# Designing a minibinder against a Streptomyces HINT domain

The target is a polymorphic toxin-type HINT domain-containing protein from Streptomyces.

Target sequence: MRTRPCKCFLAGTDVLMADGKTTKNIEDVELGDKVLATDPKPGETSPHEVTRLIRTEGDKNFNELSIAAPNGIEHLTATHEHPFWAPSEHDWVPAGDLKPGMTLRTDDGSTVIVTRNRAFTKQTRTYNLTIDKLHTYYVLAGSTPVLVHNSGDDARFRYLDRPGFSN

Starting minibinder: QKNRNEELMDAIEDVLAKLAKLQKKLRKYNPELAERFLARIVKLLMRFAENPGDAERVLRELQRIKREMKRELRRLRRRRRRSSSQ

Structure prediction before any mutation:
Amino acid sequence: MRTRPCKCFLAGTDVLMADGKTTKNIEDVELGDKVLATDPKPGETSPHEVTRLIRTEGDKNFNELSIAAPNGIEHLTATHEHPFWAPSEHDWVPAGDLKPGMTLRTDDGSTVIVTRNRAFTKQTRTYNLTIDKLHTYYVLAGSTPVLVHNSGDDARFRYLDRPGFSN
Amino acid sequence: QKNRNEELMDAIEDVLAKLAKLQKKLRKYNPELAERFLARIVKLLMRFAENPGDAERVLRELQRIKREMKRELRRLRRRRRRSSSQ
């Protein structure tokens, strides 16, 4: 048995909706819903449509990220391959490569600091979304939305090699 | 039971959460200053990640940064440009 790479989140992960205020659990997001998305270069934020719902089964490598945010230490679990926008690196960084001291972008353009990264393996259903045009959205670590990319498989970011994503 | 290194890492995280709160407050008054403090914190943590045997020094430096940020925030609140910039 081998783990299957995916860019995914656990059930119960909250997604920031287009109004920048309300959230839905990722498993409850519907086609046609609009979410808040940011193009990290130049930092423009706008609503974009969910065009695909992705559900993945099997064994996966996860990273539980701890971040230092204004409300305290907050947590978010993602698969190893899931890219986060890291302003300190000026690039997308997979969850498995996030190290203490790296920063993540929040929805208001501020940053939070990664403090710990705990790796583990689990067999479970996970979720992702395809977002039109920008291919980004926000997921919550506790109460703090952080910017993620929704591009596909990882042959060193094979999905990320498609036109429109090349960081 | 936690050993000394784990206790130091917990203390570092605690200070970082407080620094995150202070950084957000400073951005309200002086975004450039807030970014300079953030850059110092990030650089310190990245050096620590490369050489993790110096957690006590890292904690002391973060606590120094915290004191500096509090001082600057207090100064900015007292000296808020008395509407001359409004």
């Amino acid at each position: 048995m081998r783990t299957r790479p995916c860019k995914c989140f656990l059930a119960g992960t909250d997604v920031l909706m287009a109004d920048g205020k309300t959230t839905k659990n990722i498993e409850d997001v519907e086609l046609g819903d609009k979410v808040l998305a940011t193009d990290p270069k130049p930092g423009e934020t706008s609503p974009h449509e969910v065009t695909r719902l992705i559900r993945t089964e099997g064994d996966k490598n996860f990273n539980e990220l701890s971040i230092a945010a204004p409300n305290g230490i907050e947590h978010l679990t993602a698969t190893h391959e899931h890219p986060f926008w890291a302003p300190s690196e000026h690039d997308w960084v997979p969850a498995g490569d996030l190290k203490p001291g790296m920063t993540l972008r929040t929805d208001d353009g501020s940053t939070v600091i990664v403090t710990r990264n705990r790796a583990f393996t689990k067999q479970t259903r996970t979720y992702n979304l395809t977002i039109d045009k920008l291919h980004t959205y926000y997921v919550l670590a506790g109460s703090t939305p952080v910017l993620v990319h929704n591009s596909g498989d990882d042959a060193r970011f094979r999905y990320l090699d498609r036109p429109g994503f090349s960081n | 039971q936690k050993n000394r290194n784990e206790e130091l890492m917990d203390a570092i995280e605690d200070v970082l959460a407080k620094l995150a709160k202070l950084q957000k407050k400073l951005r309200k008054y002086n975004p450039e200053l807030a970014e300079r403090f953030l850059a110092r914190i990030v650089k310190l943590l990245m050096r620590f990640a490369e050489n993790p045997g110096d957690a006590e020094r890292v904690l002391r430096e973060l606590q120094r940064i915290k004191r500096e940020m509090k001082r600057e925030l207090r100064r900015l609140r007292r000296r808020r440009r008395r509407s001359s910039s409004q």

Every structure and binding outcome below comes from computation, not from measurement.

## Along the two helices

Trial 1 combines L16Y, L38F and V42Y, and the result is predicted to bind worse than the starting design. In the binder's first helix, Leu16 only grazes the target, whereas Tyr16 lies against the target's Ala68, Ala69, Gly72 and Ile73 and hydrogen bonds to the Ala69 backbone. In the second helix, Phe38 gives up leucine's contact with the target's Ile113, and position 42 remains marginal. The binder also docks differently, so three bulky rings may be more than the original arrangement can hold.

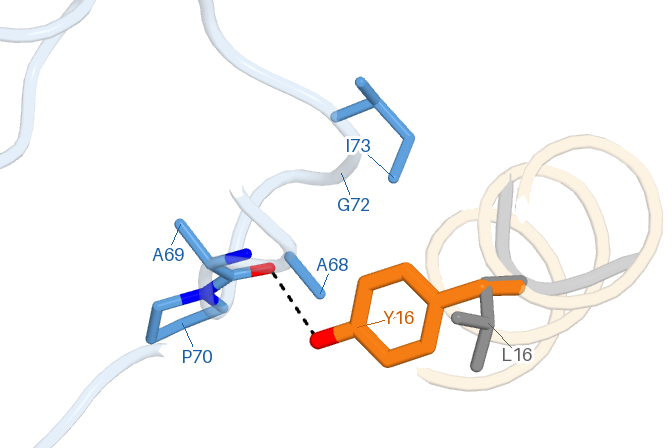
L16Y near the target's Ala68, Ala69, Gly72 and Ile73, with the old binder laid onto the new pose; in all close-ups the old side chain is gray, the new one orange and the target's residues blue. The close-ups each come from a single predicted structure, whose polar contacts are dashed; only those that persist from model to model count as bonds in the text.

Trial 2 makes D10W and A20W, and scores far below the starting design. The binder's Asp10 forms a salt bridge with the target's Arg116, and its Ala20 sits against the loop residues Ala69 and Pro70. With two tryptophans, the model cannot place the binder reliably. Crowding at the loop is plausible, but the two changes cannot be separated.

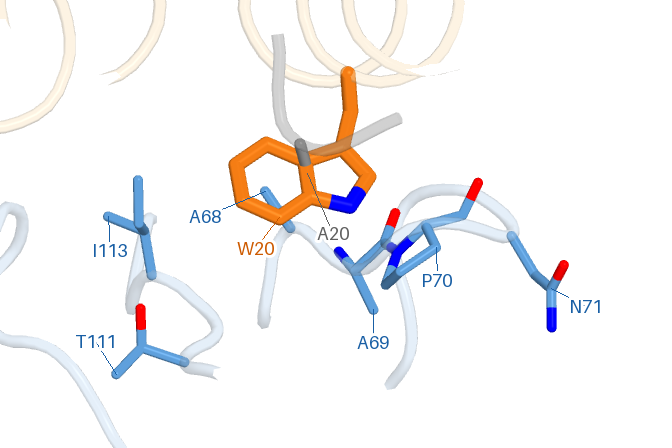
A20W beside the target's Ala68, Ala69, Pro70 and Ile113.

In trial 3, L16I alone is predicted to weaken binding. The binder's Leu16 only brushes the target's Ala68, Ile113 and Thr115, yet isoleucine leaves the docking uncertain. Such light contacts do not explain the result.

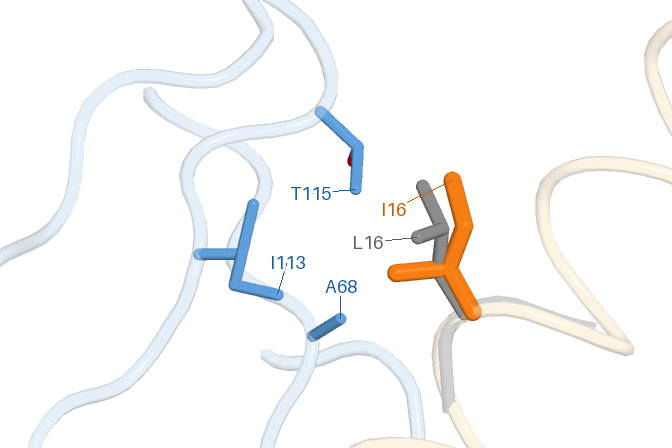
L16I with the target's Ala68, Ile113 and Thr115.

Trial 4 pairs K24F with L45M and is predicted to bind better, so both changes carry forward. Each keeps its partner on the target: Phe24 rests on Pro70, and Met45 on Gly101. Nearby, the binder's Ala20 trades Pro70 for Ala68, and its Met46 loses Met102. An aromatic ring can stack on proline, and flexible methionine can mold to the backbone at glycine, but either change could account for the gain.

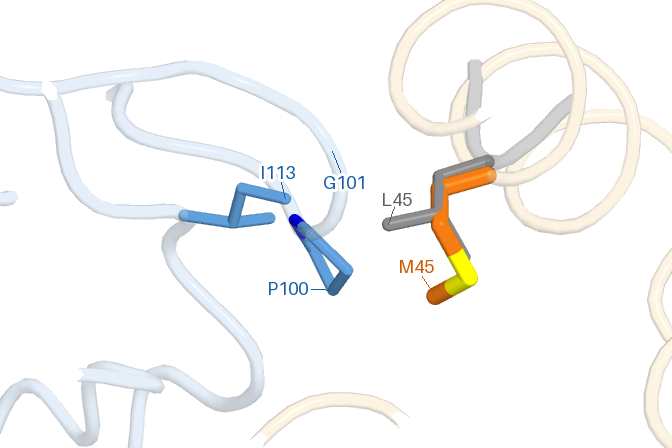
L45M near the target's Pro100, Gly101 and Ile113.

## Around the target's Thr115 and Arg116

With D10I and E13Y, trial 5 scores far below the best design so far. Both original acids in the binder's first helix form salt bridges with the target's Arg116. Glu13 also hydrogen bonds to Thr115 and lies against Ile73. Neither replacement carries a charge to pair with arginine, and no dependable binding arrangement emerges.

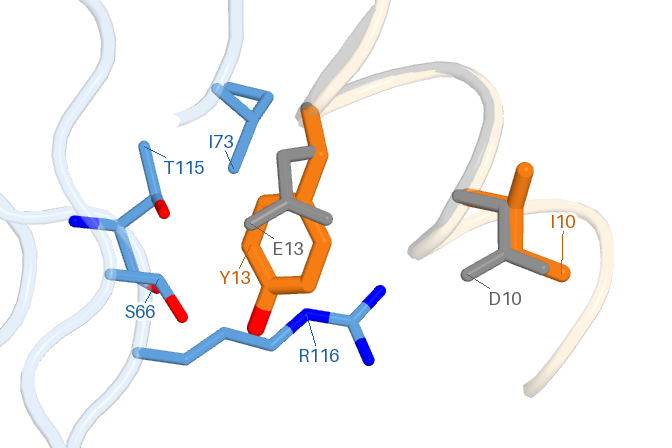
E13Y and D10I by the target's Ile73, Thr115 and Arg116, with the variant laid onto the earlier design's pose.

Trial 6 makes only E13F, which is predicted to weaken binding greatly. Phenylalanine offers a nonpolar surface but cannot reproduce glutamate's hydrogen bond or salt bridge. The docking becomes unreliable even with the binder's Asp10 present, so replacing Glu13 is enough to do the damage.

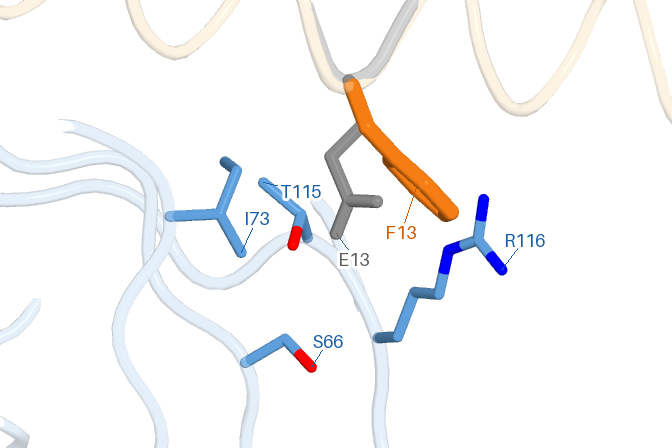
E13F by the target's Ile73, Thr115 and Arg116, with the variant laid onto the earlier design's pose.

Trial 7, with E13Q and R27N, is predicted to bind far worse. Glutamine keeps glutamate's shape and can still hydrogen bond, but it is neutral. Asparagine shortens the binder's Arg27, which reaches the target's Ser110. The model finds no convincing complex, which suggests that charge matters at position 13, though R27N may contribute.

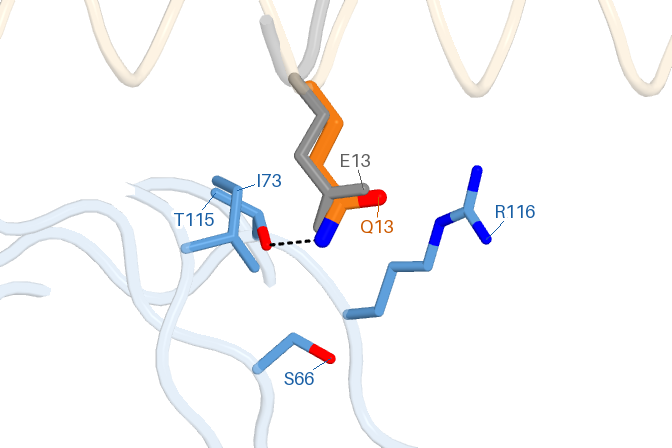
E13Q with the target's Ser66, Ile73, Thr115 and Arg116.

Trial 8 brings together M9W, A17F and M46I, and scores below the best design so far. The binder's Met9 hardly reaches the target's Arg116, while Trp9 lies against both Arg116 and Pro100. Phe17 adds the target's Asn71 to alanine's contacts with Gly72 and Ile73. In the second helix, Ile46 keeps little of methionine's contact with Gly101. That loss may outweigh the additions, or the rings may fit awkwardly; the contacts do not settle it.

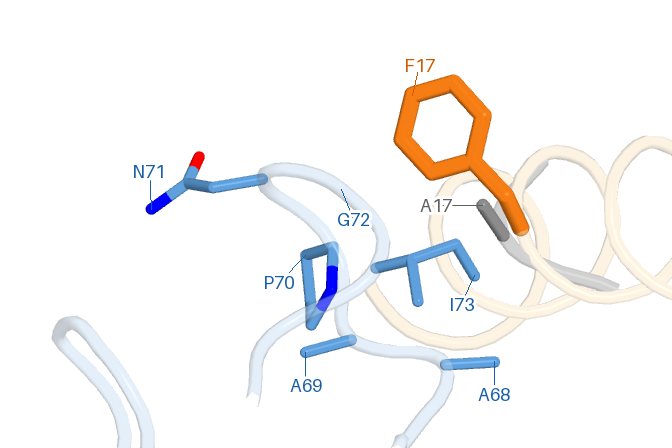
A17F beside the target's Asn71, Gly72 and Ile73.

In trial 9, E13W and L38T are predicted to weaken binding sharply. Tryptophan removes the acid facing the target's Arg116, and small, polar threonine replaces the leucine resting on Ile113. The binder's placement is again uncertain. Losing Glu13 could be sufficient, so this says little about threonine.

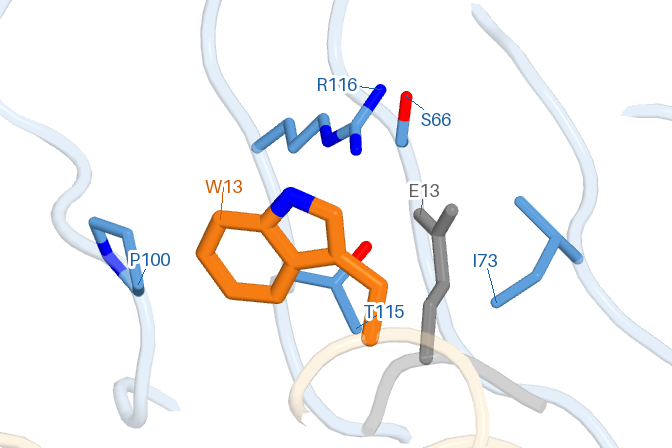
E13W with the target's Ile73, Thr115 and Arg116.

Trial 10 combines E13L, R27Q and L38Y, and scores far below the best design so far. The original residues meet the target at Thr115 and Arg116, at Ser110 and at Ile113, respectively, and the variant yields no trustworthy complex. Leucine is compact but has no polar tip. Like the other replacements for Glu13, it lacks the negative charge, the likeliest common cause.

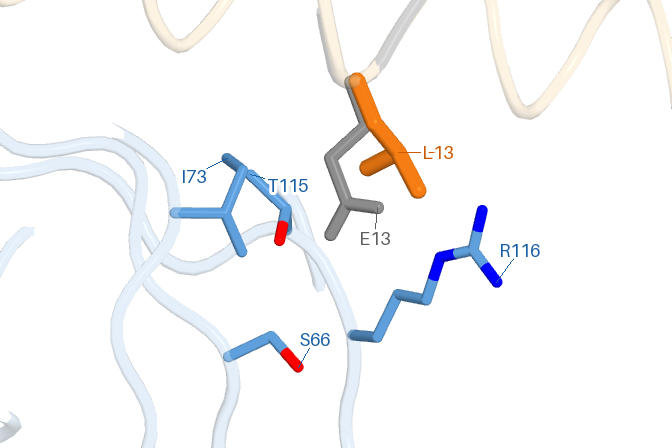
E13L by the target's Ile73, Thr115 and Arg116, with the variant laid onto the earlier design's pose.

## The loop around the target's Pro70

Trial 11 makes A17V, which is predicted to strengthen binding and is kept. Valine retains alanine's contacts with the target's Gly72 and Ile73 and also reaches Ala68. The binder's Ala20 moves from Ala68 back to Pro70, Val42 gains the target's Thr103, and Leu16 loses Thr115. A modestly larger nonpolar side chain seems to fill the space beside this loop more snugly.

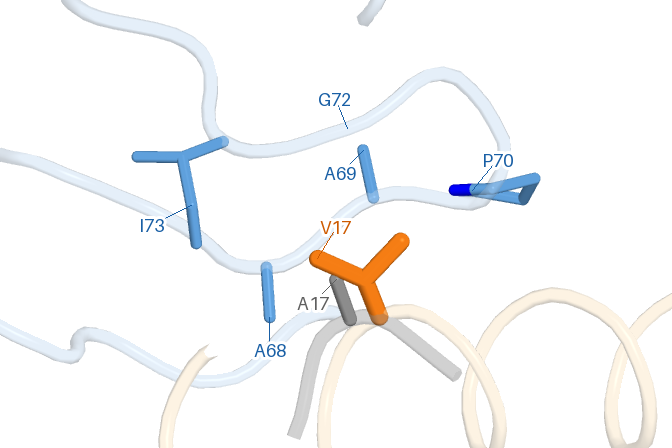
A17V among the target's Ala68, Gly72 and Ile73.

Trial 12 adds K21R and F48Y, and scores above the best design so far, so both stay. The binder's Lys21 simply rests on the target's Pro70, while Arg21 also hydrogen bonds to its backbone. Position 48 has no lasting target contact with either ring. Elsewhere, the binder's Met9 gains Arg116 and Ala49 gains Pro100, while Phe24 and Val42 lose their contacts. Arginine's several hydrogen bond donors suit an exposed backbone carbonyl, but an indirect effect of Tyr48 cannot be excluded.

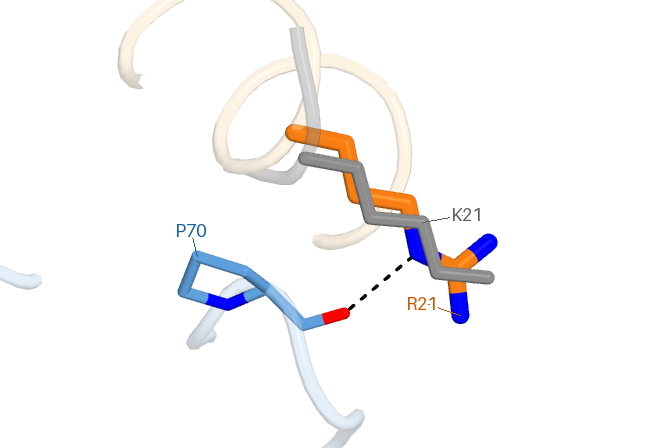
K21R next to the target's Pro70.

## The strands at the target's Thr111 and Ile113

Trial 13, L38V, is predicted to bind about as well as the best design so far, and is not kept. The shorter side chain leaves the target's Ile113 and only skims Thr103 and Thr111. Meanwhile, the binder's Gln23 gains hydrogen bonds to Thr111, Arg27 gains one to the Gly109 backbone, and Met9 loses Arg116. These polar gains may offset the lost packing.

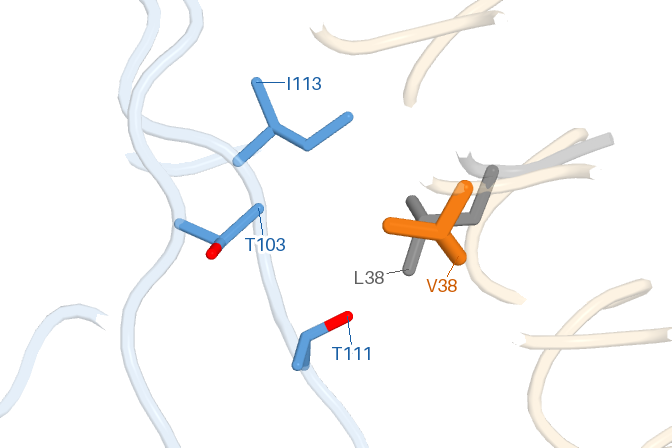
L38V with the target's Thr103, Thr111 and Ile113.

In trial 14, L38I scores about level with the best design so far, and leucine stays. Isoleucine also lets go of the target's Ile113 and sits loosely by Thr103 and Thr111, while the binder's Gln23 hydrogen bonds to the Thr111 backbone. Leucine's particular contact appears dispensable when another branched nonpolar residue takes its place.

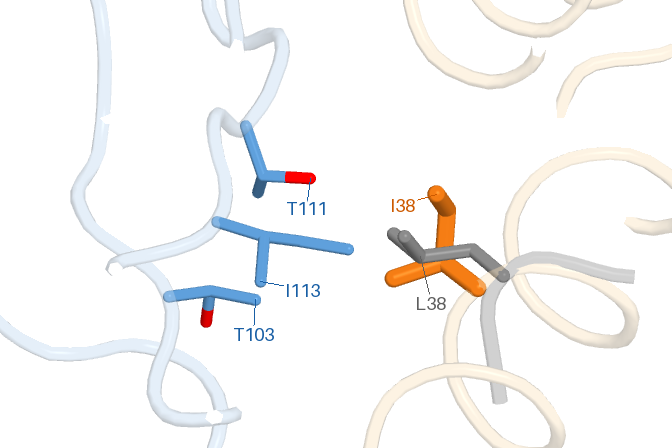
L38I with the target's Thr103, Thr111 and Ile113.

## The rim of the interface

Trial 15 combines D10Q, A34Y and M46K, is predicted to bind better, and carries forward. Gln10 gives up the salt bridge with the target's Arg116, but the binder's Glu6, a helical turn away, forms one instead. Ala34 has no regular target contact, whereas the longer Tyr34 hydrogen bonds to the side chain and backbone of Thr111. Lys46 keeps methionine's contact with the target's Gly101, drops Met102 and forms a salt bridge with Glu89. The new polar pairings plausibly explain the gain, though none is tested alone.

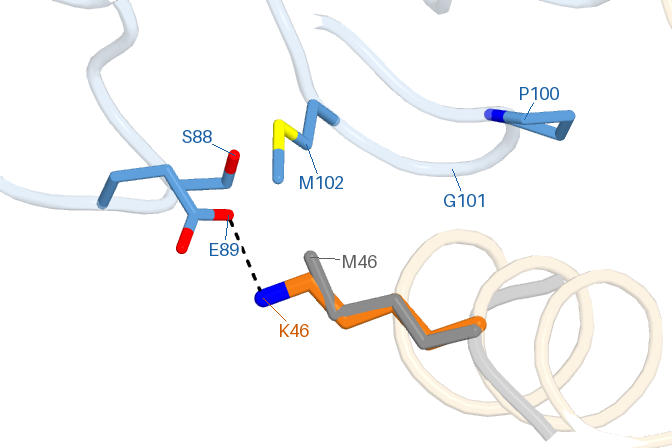
M46K near the target's Glu89, Gly101 and Met102.

Trial 16 makes M9L, which leaves predicted binding essentially unchanged, so methionine stays. The binder's Met9 lies against the target's Thr115 and Arg116, while the shorter leucine reaches only Arg116. The extra contact seems to count for little.

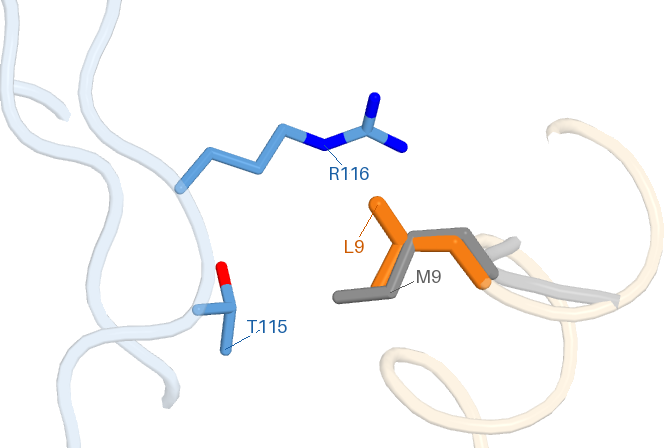
M9L beside the target's Thr115 and Arg116.

## The whole interface

The best design overall comes from trial 15 and is predicted to bind far better than the starting design. It carries D10Q, A17V, K21R, K24F, A34Y, L45M, M46K and F48Y.

Final sequence: QKNRNEELMQAIEDVLVKLARLQFKLRKYNPELYERFLARIVKLMKRYAENPGDAERVLRELQRIKREMKRELRRLRRRRRRSSSQ

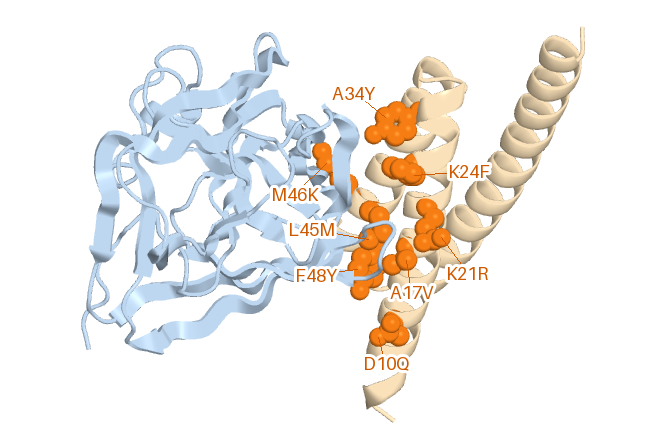
The whole final complex, with the target pale blue, the binder pale orange and the side chains that differ from the start as orange spheres.

Above all, the predictions favor glutamate at binder position 13, where it pairs with the target's Arg116, hydrogen bonds to Thr115 and lies against Ile73. A second acid also meets Arg116, from either position 6 or 10, and methionine or leucine suits position 9.

Along the target's Pro70 loop, the predictions favor compact nonpolar residues, Val17 and Ala20, with Arg21 bonding to the backbone. Farther along, the binder's Arg27 forms a salt bridge with the target's Asp108.

On the second helix, the favored design uses Tyr34 to hydrogen bond to the target's Thr111, and Leu38 and Ile41 to cover Ile113, although valine or isoleucine serves about as well at position 38. Met45 and Ala49 rest on the target's Gly101 and Pro100, and Lys46 answers the charge of Glu89. Support for Tyr34, Met45, Lys46 and Arg21 comes only from combined changes, as it does for Phe24 and Tyr48, which make no steady target contact in this design.

The predictions argue against a neutral residue at position 13, isoleucine at 16, and crowding several large rings onto the binding face at once, even when they add contacts.